Biochemist: The target is a chorismate mutase domain-containing protein, with this sequence: MPEPKDSIGRQQQIRQEDSAAIDQQIARLEEDIRRLKIDFDIYFNGGSKRAPHEARGRVEAQIKKLSDNRSLNYAQRYLLTSIISRYHSYRELWRRIMKERNEPFF

The binder is a nanobody, starting from: EVQLVESGGGLVQPGGSLTLSCAASGFTFSNYIMAWYRQAPGKKRELVAGIDNDGFTLYMDSVKGRFTISRDNAKNSVYLQMNSLRAEDTAVYYCAAWTAGDPDYDYWGQGTLVTVSS

Co-folded model of the target and the binder:
């Protein structure tokens, strides 16, 4: 593979690869949020013994990592902001249900 | 202005059914979490059910299996189908909406009374 180490072509290829990796991380976050919603529904219906707080913690860590990433382009940032807003809006349902059950919500 | 207007409340016998409706205006309905709350006389207002903008639902234990929340984004409306009603379901039912952009501020309707009595 002809890879000129200092060429403009190599820098453009690296930026395309970084952008694709960020797109994959955002898609993974969306899927992990979807799974987490299902896991909380299963928990609230008595289908599991423990609330899925470890998985919630991992989702929120993904959110922080992506939010702190300075390499997101403006389209990725806009999409991520929308995902985070919808997540936190739905997370408020979990908090309210946990409060009604006298269960801690960190 | 934002408006949430509930309808469909009334008097019903135990074991009966009602459908509540909430018509929304003044905001981008599809971006909001929608929920039903209820408040019985002398008690705190409590969450009954919620639905997100993608249709994921959550229910409180007291209503699971009896109540169904749904939304129709084309009609800017959310519904609560209430089946197998019990006396303890008697309350004023409120429609509520929120989004993370203002996480401590909910929009509320005026309420619709549901009475379950023999």
């Amino acid at each position: 593979m002809p890879e000129p180490k200092d060429s403009i072509g190599r820098q453009q290829q690296i930026r395309q690869e970084d952008s694709a990796a960020i797109d994959q991380q955002i898609a993974r976050l969306e899927e992990d949020i979807r799974r987490l919603k299902i896991d909380f529904d299963i928990y609230f219906n008595g289908g599991s013994k423990r609330a899925p707080h470890e998985a919630r913690g991992r989702v929120e860590a993904q959110i922080k990592k992506l939010s702190d990433n300075r390499s997101l382009n403006y389209a990725q940032r806009y999409l991520l902001t929308s995902i985070i807003s919808r997540y936190h809006s739905y997370r408020e349902l979990w908090r309210r249900i946990m409060k009604e059950r006298n269960e801690p919500f960190f | 202005e934002v408006q949430l207007v509930e309808s469909g409340g009334g008097l019903v016998q135990p074991g009966g059914s009602l459908t509540l409706s909430c018509a929304a205006s003044g905001f981008t309905f599809s971006n909001y979490i929608m929920a039903w709350y209820r408040q019985a006389p002398g008690k705190k207002r409590e969450l009954v059910a919620g639905i997100d903008n993608d249709g994921f639902t959550l229910y409180m234990d007291s209503v699971k299996g009896r109540f169904t929340i749904s939304r129709d984004n084309a009609k800017n409306s959310v519904y609560l189908q209430m089946n197998s009603l019990r006396a303890e379901d008697t309350a004023v039912y409120y429609c509520a909406a929120w989004t993370a952009g203002d996480p401590d501020y909910d929009y509320w309707g005026q309420g619709t009374l549901v009475t379950v009595s023999s």

Where does it sit?

Structural biologist: On a helical surface, where the target's Phe44, Tyr90, Leu93 and Ile97 lie among charged residues such as Lys37, Glu92 and Arg96. Numbering is sequential along each chain, not by antibody convention. All structures and binding effects here are computed, not measured.

Biochemist: The binder's Asp52, in CDR2, forms a salt bridge with target Lys37 and touches Tyr90. What does Asp52Leu do?

Structural biologist: It scores below the start, and its placement is uncertain. Losing the charge pair may matter in this particular sequence.

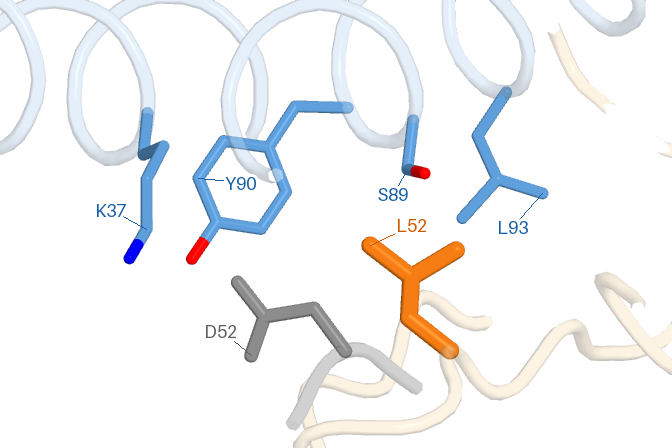
Asp52Leu, with the old side chain gray, the new one orange, and target Lys37, Ser89, Tyr90 and Leu93 blue. Here and below, any dashes link polar atoms that lie close in one sampled model; the text counts only contacts that most of the models share.

Biochemist: And Asp106Trp, in CDR3, where the aspartate pairs with target Arg96?

Structural biologist: The modelled interface deteriorates, with no reliable pose. A bulky, neutral ring probably cannot replace the acid as the arginine's partner.

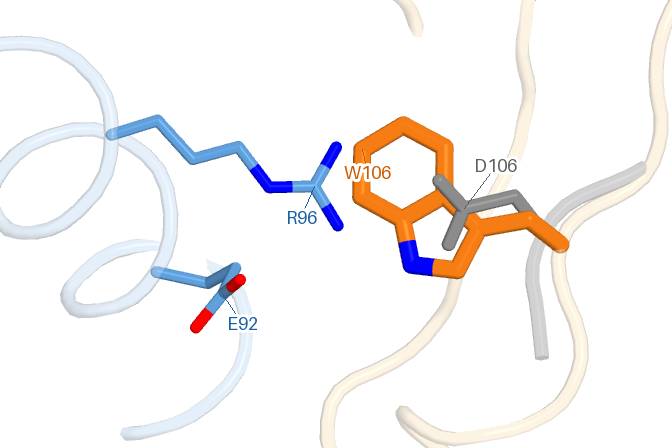
Asp106Trp overlaid on the earlier pose, near target Glu92 and Arg96.

Biochemist: What about Asp52Phe, again replacing the acid beside target Lys37 and Tyr90?

Structural biologist: That scores far below the start and cannot be placed reliably. It loses the same charge as the leucine mutant, so the ring's bulk may be the extra cost.

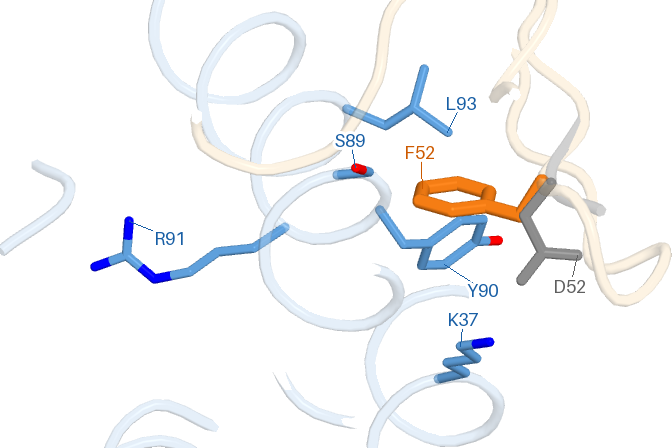
Asp52Phe overlaid on the earlier pose, near target Lys37, Tyr90 and Leu93.

Biochemist: Trp98, in CDR3, hydrogen-bonds to the target's Ser89 backbone and lies against Glu92, Leu93 and Arg96. How does Trp98Asn fare?

Structural biologist: The modelled interface deteriorates sharply, leaving no dependable pose. Asparagine is probably too small to cover that stretch of helix.

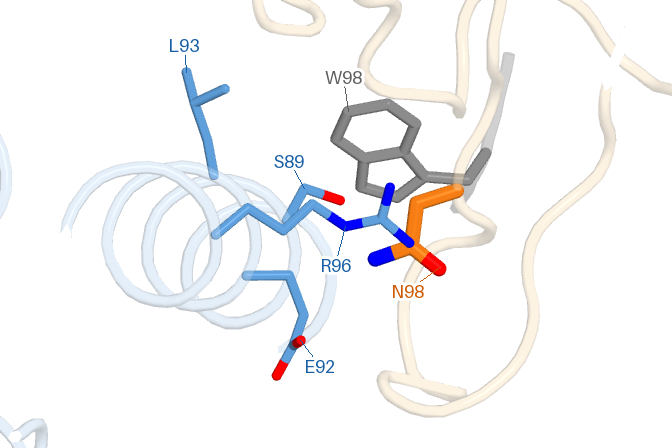
Trp98Asn with target Ser89, Glu92, Leu93 and Arg96.

Biochemist: Phe56Tyr adds a hydroxyl to a CDR2 ring resting against target Lys37 and Tyr90. What happens?

Structural biologist: It scores above the start and becomes the incumbent, the design to build on. Tyr56 keeps those contacts, reaches target Leu93 and Trp94, and hydrogen-bonds to Asp41 and Trp94. These gains seem to outweigh losses elsewhere, including binder Asp52's salt bridge.

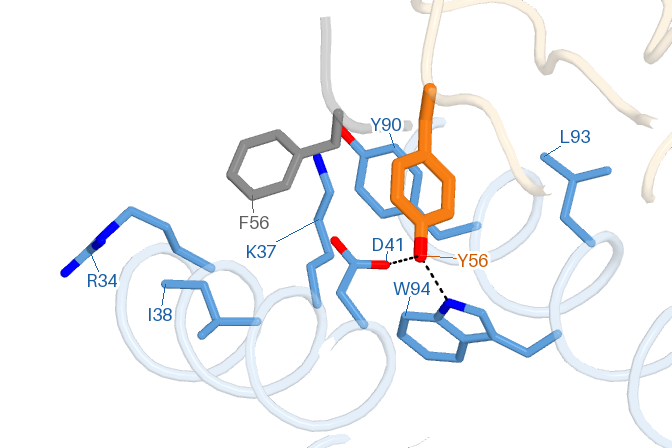
Phe56Tyr with target Lys37, Asp41, Tyr90, Leu93 and Trp94.

Biochemist: Now Asp54Glu, Tyr56Arg, Leu58Phe and Trp98Asp together? Besides Tyr56's bonds, this involves Asp54's to target Tyr90, Leu58's fit against the hydrophobic patch, and Trp98's against target Glu92 and Arg96.

Structural biologist: The mutant scores far below the incumbent, with its position unresolved. Trading two aromatic rings for charges may be costly, but no single mutation can be blamed.

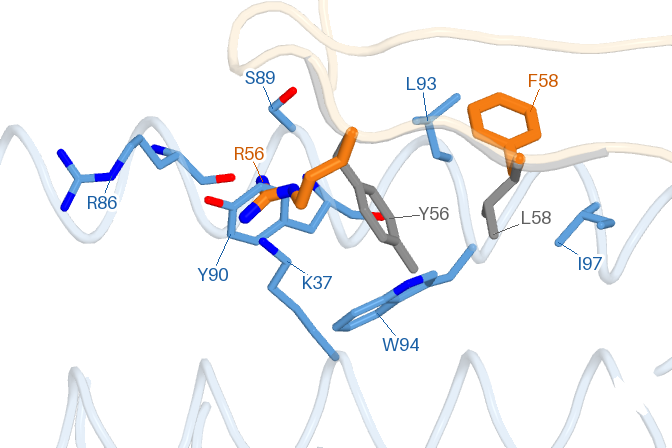
Tyr56Arg and Leu58Phe overlaid on the earlier pose, near target Tyr90, Leu93, Trp94 and Ile97.

Biochemist: Take Gly50Met, Asn53His, Leu58Ile and Ala100Tyr. On the target, the old residues respectively graze Leu93, hydrogen-bond to Ser89, cover the hydrophobic patch and touch His88.

Structural biologist: The modelled interface deteriorates greatly, and no trustworthy pose emerges. Three side chains grow, so crowding is plausible.

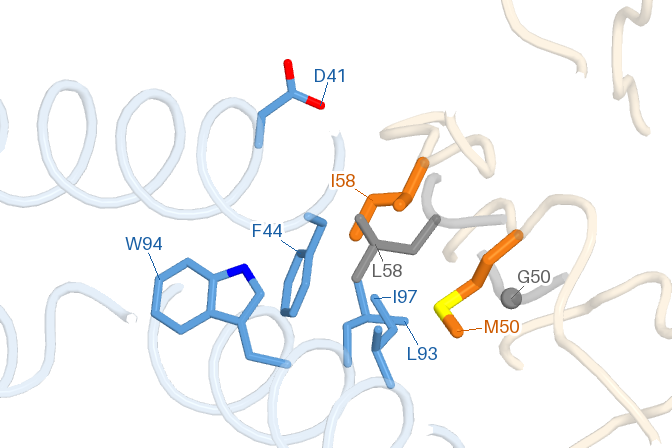
Leu58Ile and Gly50Met with target Phe44, Leu93, Trp94 and Ile97.

Biochemist: What of Asp52Leu, Tyr56Phe, Thr57Ala and Tyr105Ile? Asp52 now touches target Ser89, Tyr90 and Leu93, and Tyr56 bonds to target Asp41 and Trp94. Thr57 in CDR2 and Tyr105 in CDR3 make no lasting contact.

Structural biologist: The modelled interface improves, and all four carry forward. Leu52 meets the same, largely nonpolar, neighbours, while Phe56 gives up the hydroxyl's bonds. Only Ala57 and Ile105 distinguish this from the lower-scoring Asp52Leu mutant, so one or both apparently help. Neither steadily touches the target, so the contacts don't explain how.

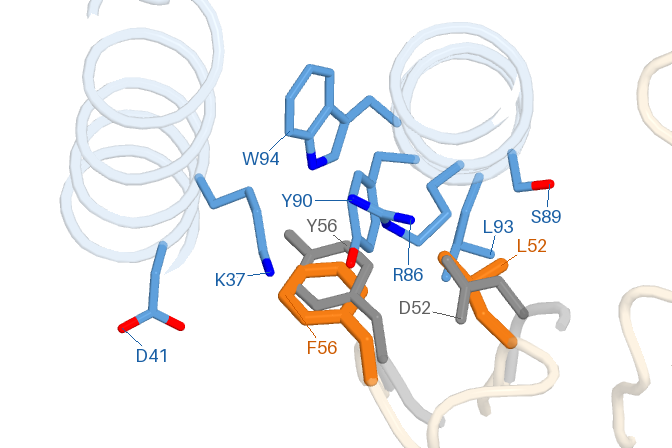
Tyr56Phe and Asp52Leu with target Lys37, Asp41, Ser89, Tyr90 and Leu93.

Biochemist: Consider Ile51Met, Leu52Thr, Phe56Asp and Leu58Val, all in CDR2. Ile51 only brushes target Leu93, while the other three press against it.

Structural biologist: That scores far below the incumbent, without a settled pose. Smaller or more polar side chains probably leave the hydrophobic patch poorly covered.

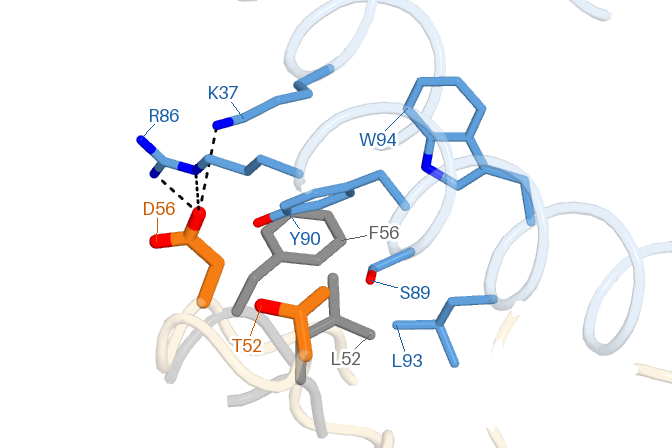
Phe56Asp and Leu52Thr with target Lys37, Ser89, Tyr90 and Leu93.

Biochemist: And Asp54Leu, Phe56Asp, Ala100Leu and Asp106Ser? The first two positions meet target Tyr90, the third His88 and Glu92, and the fourth Arg96.

Structural biologist: The modelled interface deteriorates markedly. Asp56 hydrogen-bonds to target Tyr90 and Leu100 touches target Ser89 and Glu92, but Leu54 and Ser106 hardly reach the target. Its Arg96 loses both the salt bridge and a hydrogen bond from binder Tyr37, which may contribute.

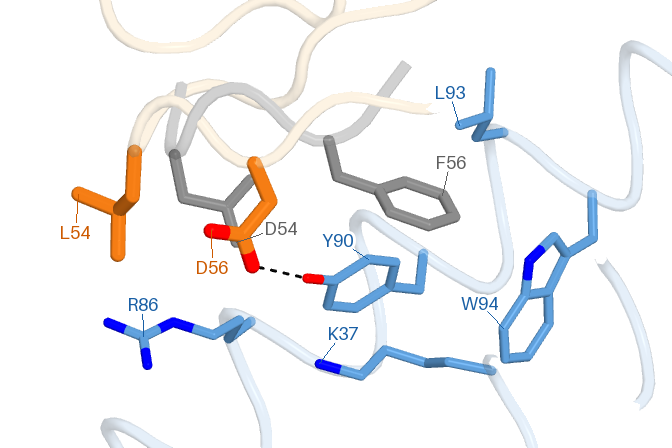
Phe56Asp and Asp54Leu with target Lys37, Arg86 and Tyr90.

Biochemist: How about Gly50Lys, Asp54Lys, Phe56Met and Trp98Tyr? The first three positions lie by target Leu93 or Tyr90, the fourth by Glu92 and Arg96.

Structural biologist: This mutant scores far below the incumbent, and its docking is unclear. Two added lysines may suit a site bearing several positive charges poorly, though both aromatic contacts change too.

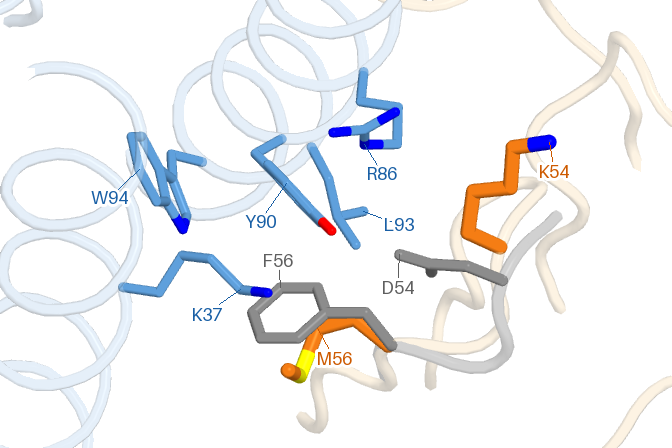
Phe56Met and Asp54Lys overlaid on the earlier pose, near target Lys37, Arg86 and Tyr90.

Biochemist: Ala100Pro alone? That CDR3 alanine touches target His88 and Glu92.

Structural biologist: It scores far below the incumbent. Proline keeps both contacts and adds target Ser89, while framework Leu47 loses its hold on target Glu100. The local contacts don't explain the drop; perhaps proline constrains the loop and shifts the binder.

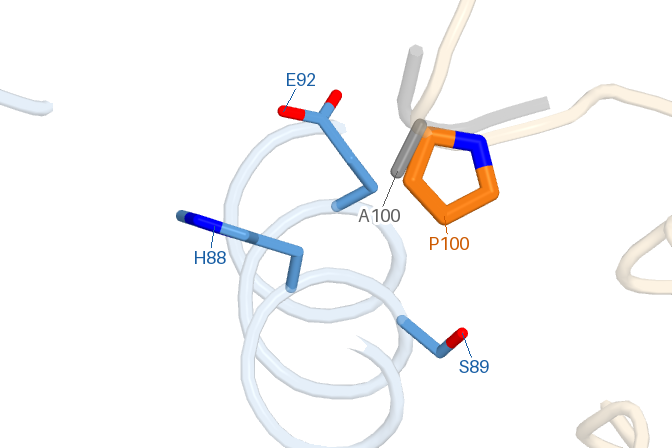
Ala100Pro with target His88, Ser89 and Glu92.

Biochemist: Leu52Val shortens the side chain facing target Ser89, Tyr90 and Leu93. The result?

Structural biologist: The modelled interface improves, giving a new incumbent. Valine keeps all three contacts; binder Ile33 gains target Ser89, while Phe56 loses target Leu93. A compact hydrophobic residue may simply fit more easily.

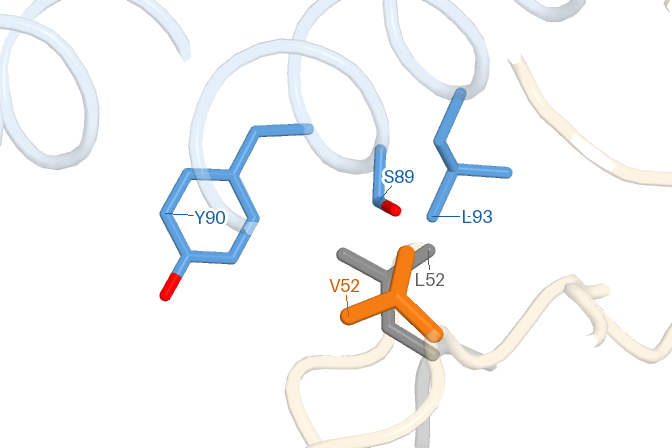
Leu52Val with target Ser89, Tyr90 and Leu93.

Biochemist: Then Gly50Asp, Phe56Ser, Leu58Ile and Asp106Glu? The first three positions line the hydrophobic patch, and the fourth pairs with target Arg96.

Structural biologist: Together they score far below the incumbent, with no convincing placement. Removing a ring and putting a charge beside target Leu93 could both disrupt packing.

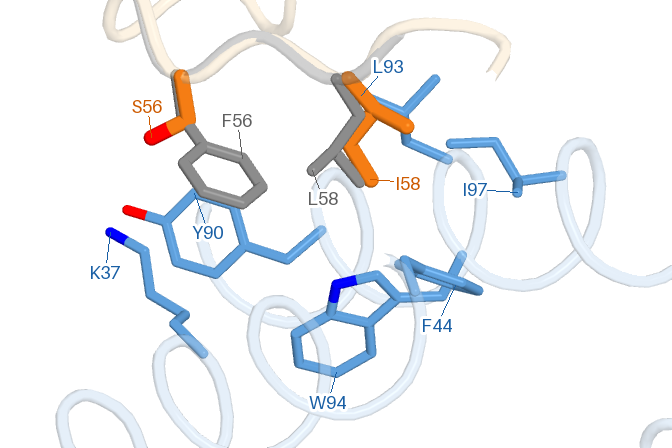
Leu58Ile and Phe56Ser overlaid on the earlier pose, near target Phe44, Tyr90, Leu93 and Ile97.

Biochemist: What does Trp98Glu do? The tryptophan hydrogen-bonds to target Glu92 and leans on Arg96.

Structural biologist: The modelled interface deteriorates. Glu98 forms a salt bridge with target Arg96, but that arginine loses its bonds to binder Tyr37 and Asp106. The new acid also sits near target Glu92, so it probably adds repulsion while displacing existing partners.

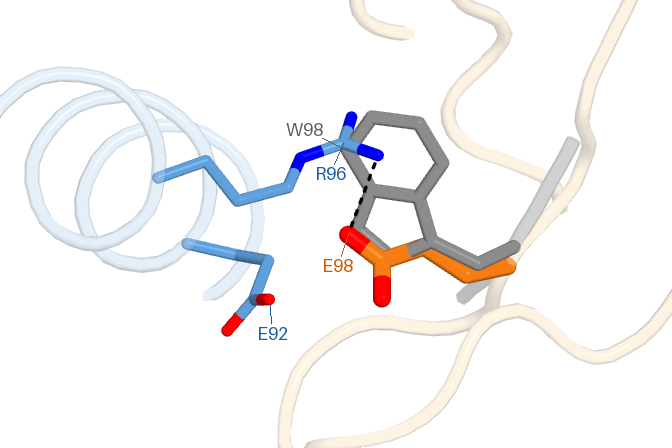
Trp98Glu with target Glu92 and Arg96.

Biochemist: And Val52Phe, Phe56Tyr, Trp98Asp and Asp106Gly? The first two positions contact target Tyr90, the others Arg96.

Structural biologist: The combination scores far below the incumbent and yields no credible pose. Tyr56 helps alone in the starting sequence, so suspicion falls on bulk at 52 and the changes around target Arg96.

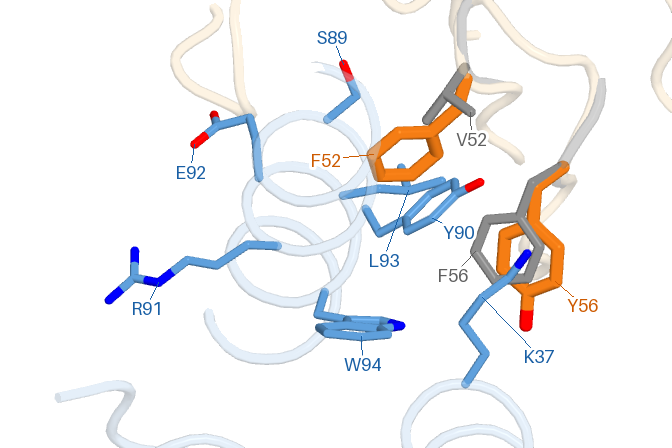
Phe56Tyr and Val52Phe overlaid on the earlier pose, near target Lys37, Tyr90, Leu93 and Trp94.

Biochemist: Which design leads overall?

Structural biologist: The one carrying Asp52Val, Thr57Ala and Tyr105Ile. It scores far above the start, with a confidently predicted interface: EVQLVESGGGLVQPGGSLTLSCAASGFTFSNYIMAWYRQAPGKKRELVAGIVNDGFALYMDSVKGRFTISRDNAKNSVYLQMNSLRAEDTAVYYCAAWTAGDPDIDYWGQGTLVTVSS

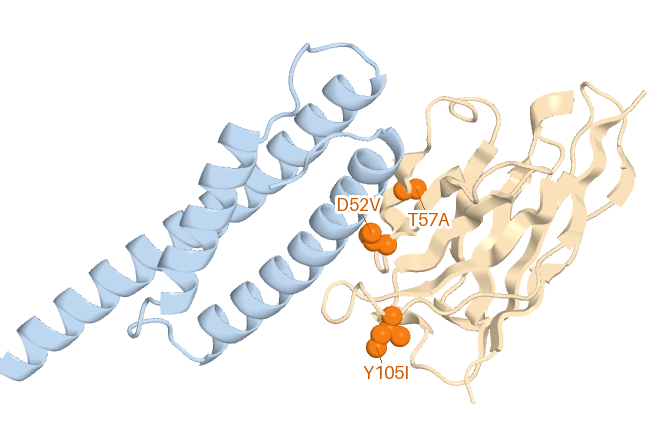
The final complex, with the target pale blue, the binder pale orange and side chains differing from the start as orange spheres.

Biochemist: So what does this target want from a binder?

Structural biologist: The predictions favor nonpolar cover over its Phe44, Tyr90, Leu93 and Ile97. That means compact valine at binder position 52, an aromatic ring at 56 and leucine at 58, though 58 changes only in combinations. They also favor Trp98 against target Glu92 and Arg96, with binder Asp106 and Tyr37 holding that arginine. Binder Asp54 bonds to target Tyr90, and framework Leu47, Met60 and Asp61 extend the interface toward target Glu100 and Arg101. The binder's Ala57 and Ile105 are favored as a pair, for unclear reasons.

They disfavor phenylalanine at 52, proline at 100, and replacing Trp98 or Asp106. Combinations putting large or charged residues at 50, or removing the ring at 56, also score poorly.